# Reshaping a nanobody against a bacterial HPt domain

One aspartate stands apart at this binding site: it sits in a loop, while the other site residues lie on helices. It belongs to our target, an HPt domain-containing protein from Bdellovibrio bacteriovorus. Every structure and binding effect described here comes from computer models of the complex, with nothing measured.

Target: MNKLDFKEVLDRNFLGDWDLFKIVTDTFCDTVPGQLGDLKAAIASRQNKRIKETAHKLKGSVAHFHHLDPVTTAKSIEEQWQNPNYPEIEASFIRLNGEILTLMADLKTICSAK

Starting nanobody: QVQLVESGGGPVEAGGSLRLSCAASGRTSDIIAMAWFRQAPGKEREFLSVLARSGDSTSIADSVKGRFTMSRDPAKITVYLQMNGLKPEDTAVYYCAAARELSYLGIRRPRGYADWGQGTQVTVSS

Predicted structure:
Amino acid sequence: MNKLDFKEVLDRNFLGDWDLFKIVTDTFCDTVPGQLGDLKAAIASRQNKRIKETAHKLKGSVAHFHHLDPVTTAKSIEEQWQNPNYPEIEASFIRLNGEILTLMADLKTICSAK
Amino acid sequence: QVQLVESGGGPVEAGGSLRLSCAASGRTSDIIAMAWFRQAPGKEREFLSVLARSGDSTSIADSVKGRFTMSRDPAKITVYLQMNGLKPEDTAVYYCAAARELSYLGIRRPRGYADWGQGTQVTVSS
């Protein structure tokens, strides 16, 4: 189980700046559902270059939070773009979507508890 | 392309107040955050404050916390910097900047911002 280490993320990536952490978190929660939609559409239309680009963008978005699981899942989709196994990519997308929803819920809980 | 226009600068006596405005125009739908920086003579640009397009969250630099407040017009892509208790050390050119991507590594650095205004001079006299 990969838990979000709030204290490590805040201290290391945001230098203890709670307001900054909240700004990045709010922006993430606002934009990432659209990024997930873009990746889903790219997979559904089998547009391999778009799969790479949208997975890469999601990978960068989740990397802010030291959460290894969604980074690894997004990377695995990105890396398959030249020789895709679409059923495996679809399963990886379902996993990625769930991992991101969990991350968003954890981040919202942390921001509410401040 | 986004165009940013600052206004509201000028001379002010120590202890006084100013309100800076920054109006954005052009492809403003791509903006996800707007920030204020300043550059004193002979110094690098200093981060002052950032406000995300979504939500009302702001972050403000410790050096001006309690004196400066960032806000926005809820109807438009316009941001403000309210500056109170001004000191001669606050003399600088004040810049508005806009980000199209937000990263914890770039949010306090000029490099994190794609679009910049021309700046407005604030001069604080003793």
């Amino acid at each position: 189980m990969n838990k979000l280490d709030f204290k490590e993320v805040l201290d290391r990536n945001f230098l203890g700046d709670w307001d900054l952490f909240k700004i990045v978190t709010d922006t993430f929660c606002d934009t990432v559902p659209g990024q997930l939609g873009d990746l889903k559409a790219a997979i559904a239309s089998r547009q391999n270059k778009r799969i790479k680009e949208t997975a890469h963008k999601l990978k960068g978005s989740v990397a802010h939070f030291h959460h290894l699981d969604p980074v690894t899942t997004a990377k695995s989709i990105e890396e398959q773009w030249q020789n895709p196994n679409y059923p495996e990519i679809e399963a990886s997308f379902i996993r990625l979507n769930g991992e991101i929803l969990t991350l968003m819920a954890d981040l919202k809980t942390i921001c509410s508890a401040k | 392309q986004v165009q940013l226009v600052e206004s509201g600068g000028g001379p002010v006596e120590a202890g006084g107040s100013l309100r800076l405005s920054c109006a954005a125009s052009g492809r403003t739908s791509d903006i996800i955050a707007m920030a204020w920086f300043r550059q004193a003579p002979g110094k690098e640009r200093e981060f002052l404050s950032v406000l995300a397009r979504s939500g009302d969250s702001t972050s403000i630099a410790d050096s001006v916390k309690g004196r400066f407040t960032m806000s926005r017009d809820p109807a438009k892509i316009t941001v403000y910097l309210q500056m109170n208790g001004l000191k001669p050390e606050d003399t600088a050119v004040y810049y508005c900047a806009a980000a199209r991507e937000l990263s914890y590594l770039g949010i306090r650095r000029p490099r994190g911002y794609a679009d910049w205004g021309q700046g407005t001079q604030v001069t604080v006299s003793s």

Numbering runs sequentially along each chain, with no antibody scheme. The nanobody reaches the target through its binding loops, CDR1, CDR2 and CDR3. Each variant is built from and compared with the current lead, initially this starting design.

## I32R/R108E

The binder's Ile32, in CDR1, rests against target Thr27, while Arg108 in CDR3 forms a salt bridge with the target's loop aspartate, Asp17. With I32R/R108E, computed binding drops steeply. The model finds no reliable placement for the nanobody. A glutamate facing Asp17 probably turns attraction into repulsion, though the new arginine may share the blame.

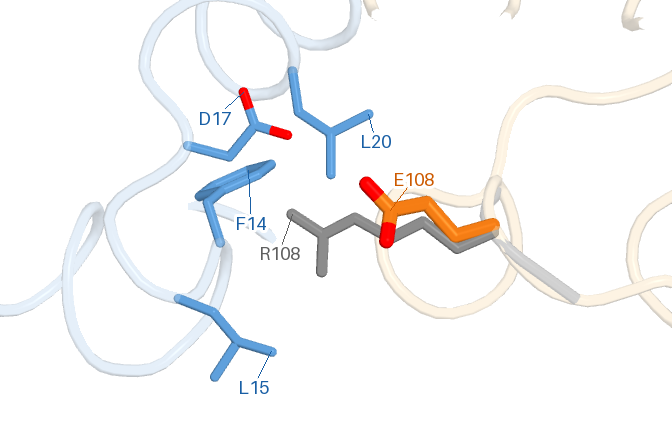
R108E laid onto the earlier pose, with the old side chain gray, the new one orange, and target Phe14, Leu15, Asp17 and Leu20 blue. Here and below, any dashes link polar atoms that lie close in one sampled model; the description keeps to bonds found in a majority of the models.

## A52I/S54D/T58V/Y104H

In CDR2, Ala52 and Thr58 graze the target and Ser54 contacts its Asp30. CDR3's Tyr104 lies against target Asn13, Phe14 and His64. The variant is far less likely to bind, by the model, and its pose is uncertain. An aspartate beside target Asp30 and crowding at position 52 are both plausible causes.

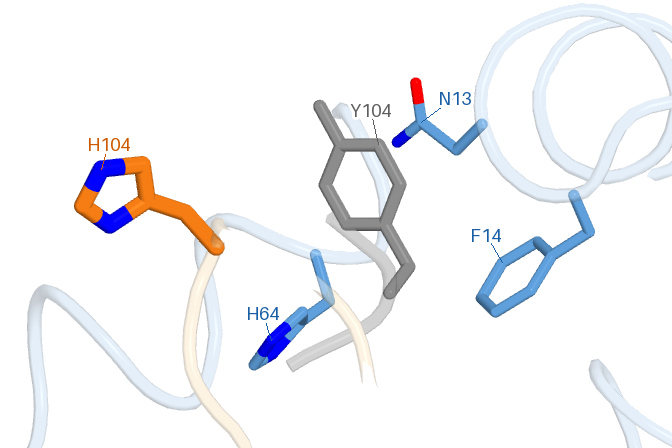
Y104H overlaid on the earlier pose, beside target Asn13, Phe14 and His64.

## L102W/S103L/Y104Q/I107Y

These substitutions all fall in CDR3, where Leu102 meets target Thr27, Ser103 and Tyr104 lie by target His64, and Ile107 covers target Leu20. Together they are expected to reduce affinity. No dependable pose emerges, so we can only suspect that the new rings fit poorly or that glutamine is too polar.

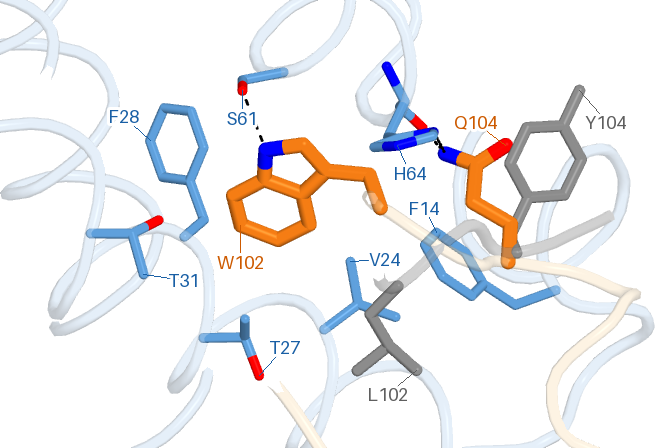
Y104Q and L102W with target residues including Phe14, Thr27 and His64.

## S57D/Y104H/I107A/R108E

CDR2's Ser57 brushes target Lys22 and Ile23, while Tyr104, Ile107 and Arg108 span the target's Phe14, Leu20 and Asp17. Computed binding goes down, and the docking becomes uncertain. The variant brings negative charge to an acidic surface while trimming hydrophobic contact, and either could hurt.

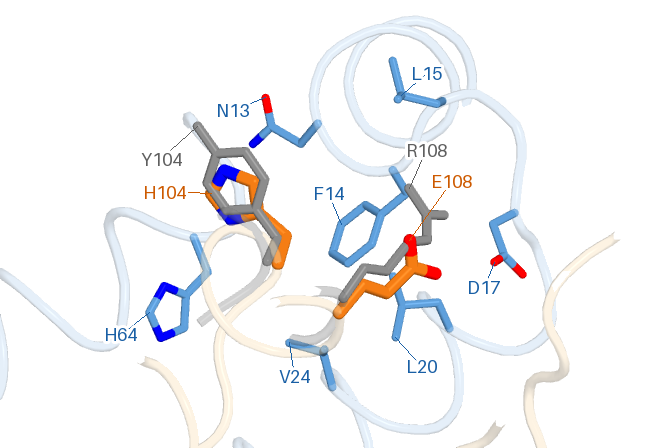
Y104H and R108E near target Phe14, Asp17, Leu20 and His64.

## A33L/L102V

Ala33 in CDR1 has no consistent partner, and Leu102 leans on target Thr27. This pair is expected to enhance affinity, and the variant becomes the current lead.

Val102 keeps the Thr27 contact, and Leu33 just reaches target Ile23 and Thr27. Elsewhere, Ser57 settles against target Ile23, Ser59 leaves target Asp17 and Leu20, and Tyr104 leaves target Phe14. The loops may be seated better, but this mixed exchange does not clearly explain the gain.

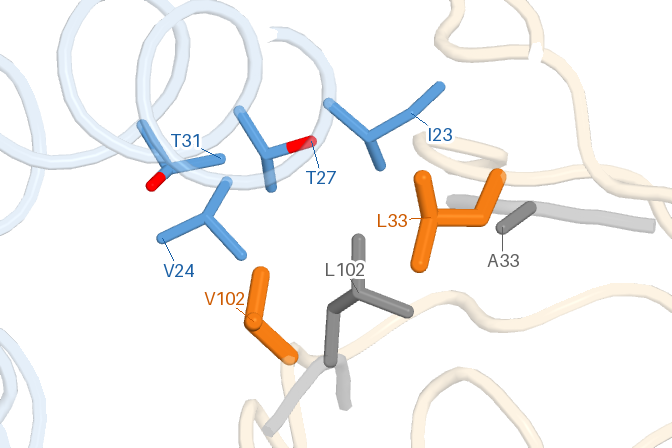
L102V and A33L with target Ile23, Val24, Thr27 and Thr31.

## S54G/Y104V/I107V/R108Y

In the current lead, Ser54 touches target Asp30, and Tyr104 contacts target Val24, Ser61 and His64. Ile107 covers target Leu20 and Ile23, and Arg108 pairs with target Asp17. Computed binding goes up, so all four substitutions carry forward.

Val104 fits against target Phe14, Val24 and His64, and Val107 retains target Leu20. Tyr108 trades the salt bridge for a hydrogen bond to Asp17, also lying against that residue and Leu20. Gly54 makes only light contact, but nearby Ala52 meets target Ile23 and Ser57 gains a backbone hydrogen bond to target Asp26. Smaller side chains may let both loops sit closer.

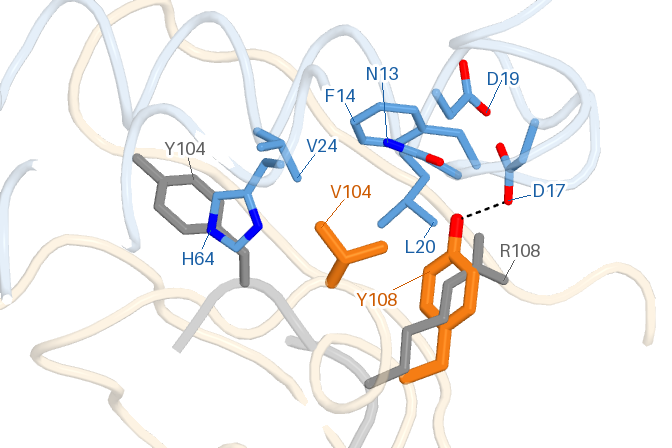
Y104V and R108Y among target Phe14, Asp17, Leu20, Val24 and His64.

## S29G/D30G/G55A/D56G

The binder's Ser29 and Asp30, in CDR1, make no lasting contact, while its Gly55 and Asp56 skim target Asp26. By the model, this variant is more likely to bind, and it takes over as the current lead.

Gly54, Ala55 and Gly56 now make backbone hydrogen bonds to target Asp26. Ser57 presses against it too, as does Ala52, which shifts off target Ile23. Backbone NH groups in a tight turn can cradle a carboxylate, and replacing Asp56 with glycine plausibly removes repulsion while easing that turn. The separate contributions remain unknown.

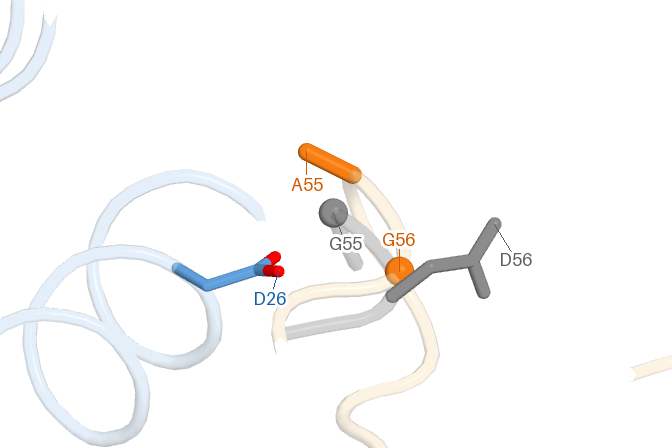
G55A and D56G beside target Asp26.

## I32L/V50I/A52G/S59D

Ile32, Val50 and Ala52 contact target Thr27, Ile23 and Asp26 respectively, and Ser59 lies near target Asp19. These substitutions are expected to reduce affinity sharply. Leu32 keeps its contact and Arg53 gains hydrogen bonds to target Thr27, but binder residues 54 to 56 lose theirs to Asp26. Asp59 also sits close to target Asp17 and Asp19, probably adding repulsion.

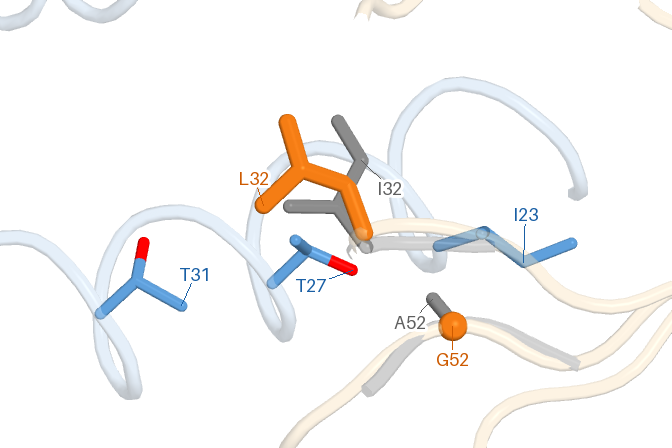
I32L and A52G near target Ile23, Thr27 and Thr31, with the old binder laid onto the new pose.

## L33Y/T58A/S59Y/Y108W

Leu33, Thr58 and Ser59 all lightly touch target Ile23, while Tyr108 hydrogen-bonds to target Asp17. Computed binding falls a long way, leaving no trustworthy pose. The larger aromatic side chains may be more than the interface can accommodate.

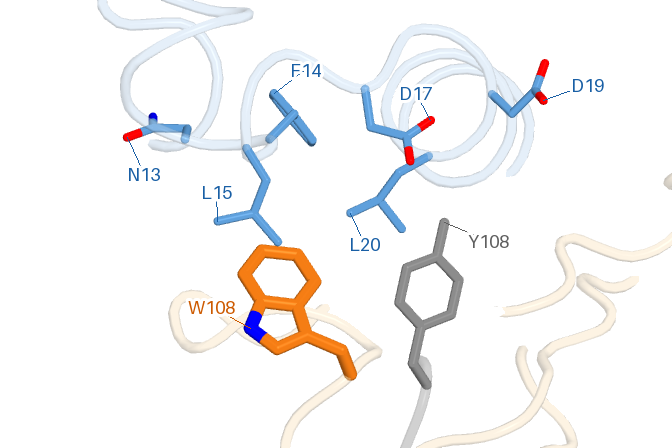
Y108W with target residues including Leu15, Asp17 and Leu20.

## G56R/S57I/V104D/Y108F

Gly56 and Ser57 hold target Asp26, Val104 sits among target Phe14, Leu20 and His64, and Tyr108 bonds to target Asp17. The model rates this variant much less likely to bind and cannot place it reliably. Removing hydrogen-bonding hydroxyls at 57 and 108 could contribute, as could pushing a charge into the hydrophobic patch.

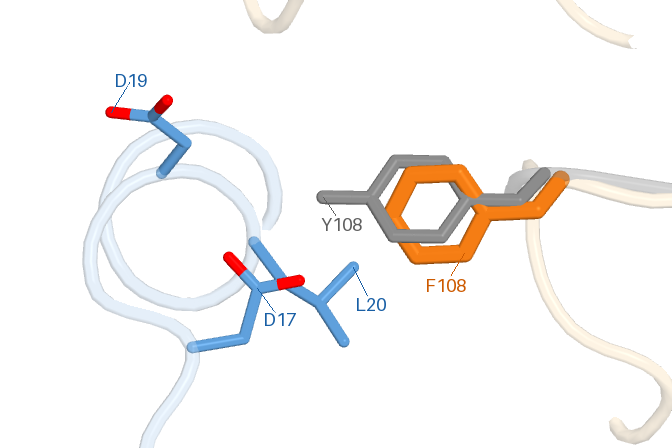
Y108F superimposed on the earlier pose, near target Asp17, Asp19 and Leu20.

## A52G/G56P/V102Y/Y108N

Ala52 and Gly56 engage target Asp26, Val102 meets target Thr27, and Tyr108 covers target Asp17 and Leu20. Expected affinity is greatly reduced. The nanobody docks differently, with Pro56 on target Asp19, Asn108 on target Leu15, and Tyr102 making only glancing contacts. Proline has no backbone NH to offer Asp26, which may help explain the move.

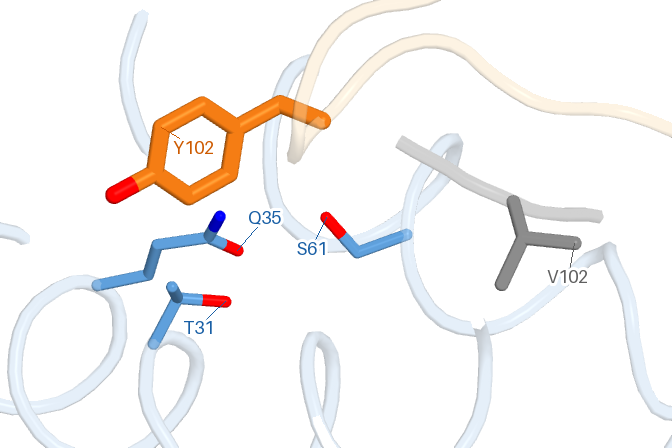
V102Y near target Thr31, Gln35 and Ser61, with the old binder laid onto the new pose.

## I32N/A52Y/G56H/Y108N

Ile32 rests on target Thr27, Ala52 and Gly56 flank target Asp26, and Tyr108 reaches target Asp17. Computed binding goes down heavily, with no settled arrangement of the chains. Rings at 52 and 56 could distort the compact CDR2 turn, while the asparagines offer less hydrophobic surface.

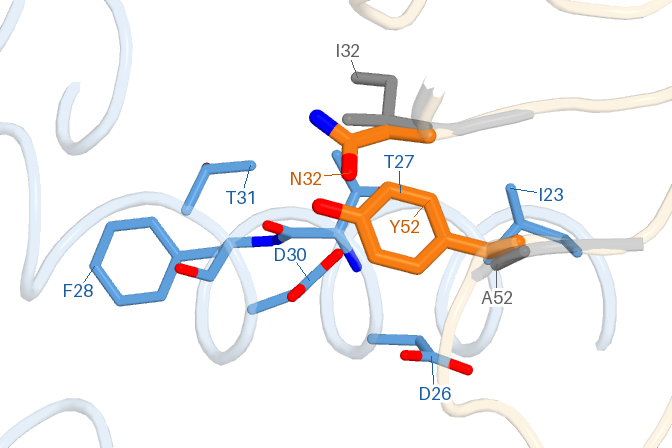
A52Y and I32N overlaid on the earlier pose, by target Ile23, Asp26, Thr27 and Asp30.

## G54P/Y108W

Gly54 bonds through its backbone to target Asp26, and Tyr108 through its side chain to target Asp17. Replacing both makes binding far less likely in the model.

Pro54 touches target Asp30 instead, Ala52 and Ala55 lose their hold on Asp26, and Arg53 loses a salt bridge to target Asp30. Trp108 lies against target Leu15, Asp17 and Leu20 without the hydrogen bond. Extra packing apparently cannot make up for the lost polar contacts.

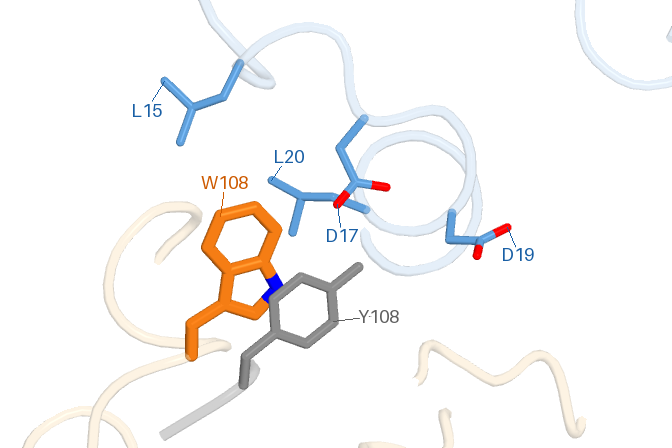
Y108W beside target Leu15, Asp17, Asp19 and Leu20.

## I32V/A52E/G54T/S57T

Ile32 contacts target Thr27, while Ala52, Gly54 and Ser57 surround target Asp26. The substitutions are expected to reduce affinity. Val32 keeps its contact, Thr54 hydrogen-bonds to target Asp30, and Thr57 retains a side-chain bond to Asp26, but the turn's backbone bonds disappear. That loss, along with Glu52's charge near target Asp30, probably outweighs the additions.

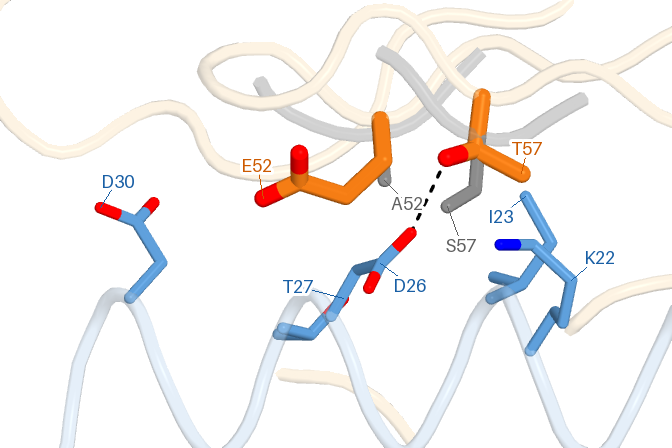
S57T and A52E with target Lys22, Ile23, Asp26, Thr27 and Asp30.

## A52S/A55S/S57A/Y108R

Ala52, Ala55 and Ser57 gather around target Asp26, and Tyr108 spans target Asp17 and Leu20. Computed binding plunges. Arg108 restores the original salt bridge but lacks the tyrosine's packing. Ser55 hydrogen-bonds to Asp26, yet positions 54 and 57 release it, and Val50 and Arg53 lose their contacts. The new polar bonds seem a poor exchange.

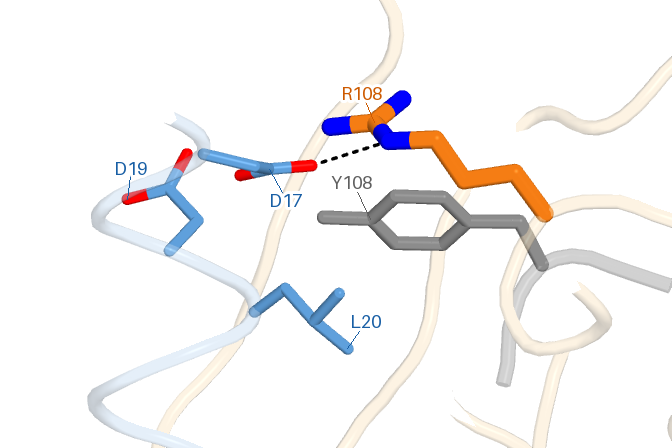
Y108R near target Asp17, Asp19 and Leu20.

## S57T/T58H

Ser57 hydrogen-bonds to target Asp26 through backbone and side chain, while Thr58 grazes target Asp19 and Ile23. This variant is less likely to bind, according to the model. Thr57 preserves those bonds and adds contact with target Lys22, and His58 stays peripheral, but Gly54 loses its bond to Asp26. Even modest extra bulk may shift the turn.

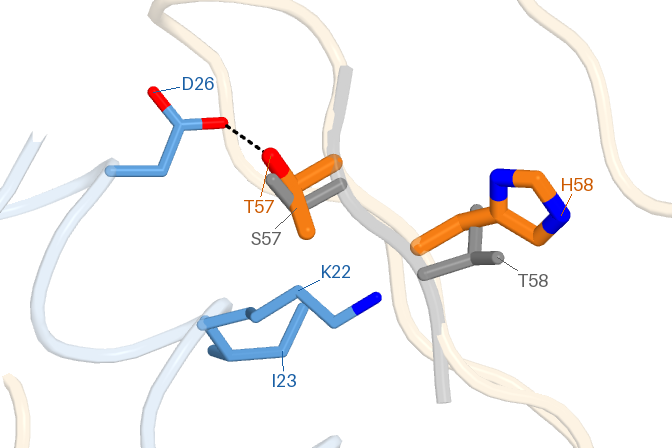
S57T and T58H beside target Lys22, Ile23 and Asp26.

## A52L/R53L/G54W/T58F

Ala52 and Gly54 meet target Asp26, Arg53 pairs with target Asp30, and Thr58 sits at the rim. A large reduction in affinity is expected, and the pose is unresolved. Leucine cannot form the salt bridge, and the bulky replacements probably crowd the turn.

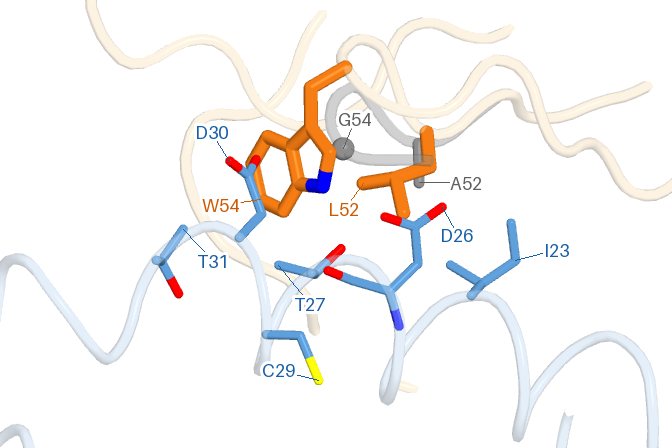
G54W and A52L laid onto the earlier pose, near target Asp26, Thr27 and Asp30.

## I32Q/V102I/V104E/Y108S

Ile32 and Val102 share target Thr27, Val104 contacts target Phe14, Leu20 and His64, and Tyr108 holds target Asp17. Computed binding goes far down.

Gln32 and Ile102 widen their contacts, but Glu104 only skims target His64 and Ser108 has no stable partner. Arg53's salt bridge and Gly54's hydrogen bond also go. Uncovering the hydrophobic patch is a likely part of the cost.

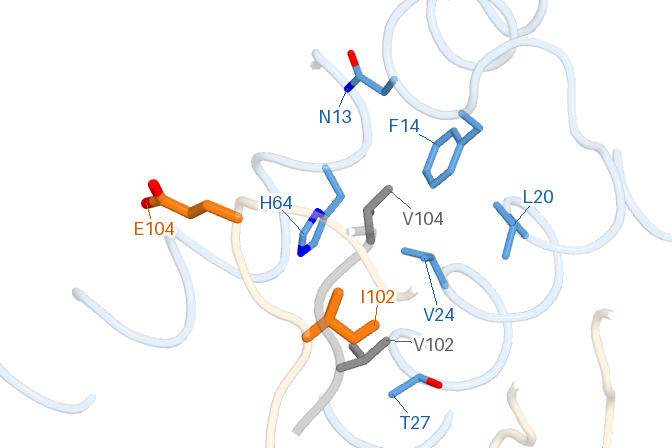
V102I and V104E among target Phe14, Leu20, Val24, Thr27 and His64.

## The resulting design

The best design overall combines A33L/L102V, S54G/Y104V/I107V/R108Y and S29G/D30G/G55A/D56G. Its computed binding is far above the starting nanobody's, and its interface is confidently predicted.

Final nanobody: QVQLVESGGGPVEAGGSLRLSCAASGRTGGIILMAWFRQAPGKEREFLSVLARGAGSTSIADSVKGRFTMSRDPAKITVYLQMNGLKPEDTAVYYCAAAREVSVLGVYRPRGYADWGQGTQVTVSS

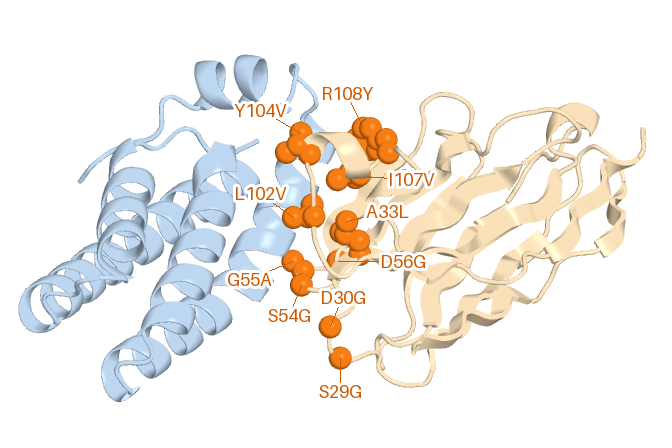
The whole final complex, with the target pale blue, the binder pale orange, and side chains that differ from the start as orange spheres.

## What this target wants from a binder

The predictions favor a compact CDR2 turn around target Asp26. Gly54, Ala55, Gly56 and Ser57 supply backbone hydrogen bonds, with Ser57 adding its hydroxyl and a small Ala52 fitting alongside. Positive side chains complement the neighboring acids: Arg53 pairs with target Asp30, and framework Lys65 with target Asp19.

Elsewhere, the models prefer modest aliphatic side chains: Ile32 and Val102 on target Thr27, Val50 on target Ile23, Val104 against target Phe14, Leu20 and His64, and Val107 on Leu20. At 108 they favor tyrosine, which both hydrogen-bonds to target Asp17 and covers target Leu20.

They disfavor acidic side chains facing the target's aspartates or hydrophobic patch, and proline or added bulk in the CDR2 turn. Because every variant carries several substitutions, these patterns are better supported than the predicted effect of any single change.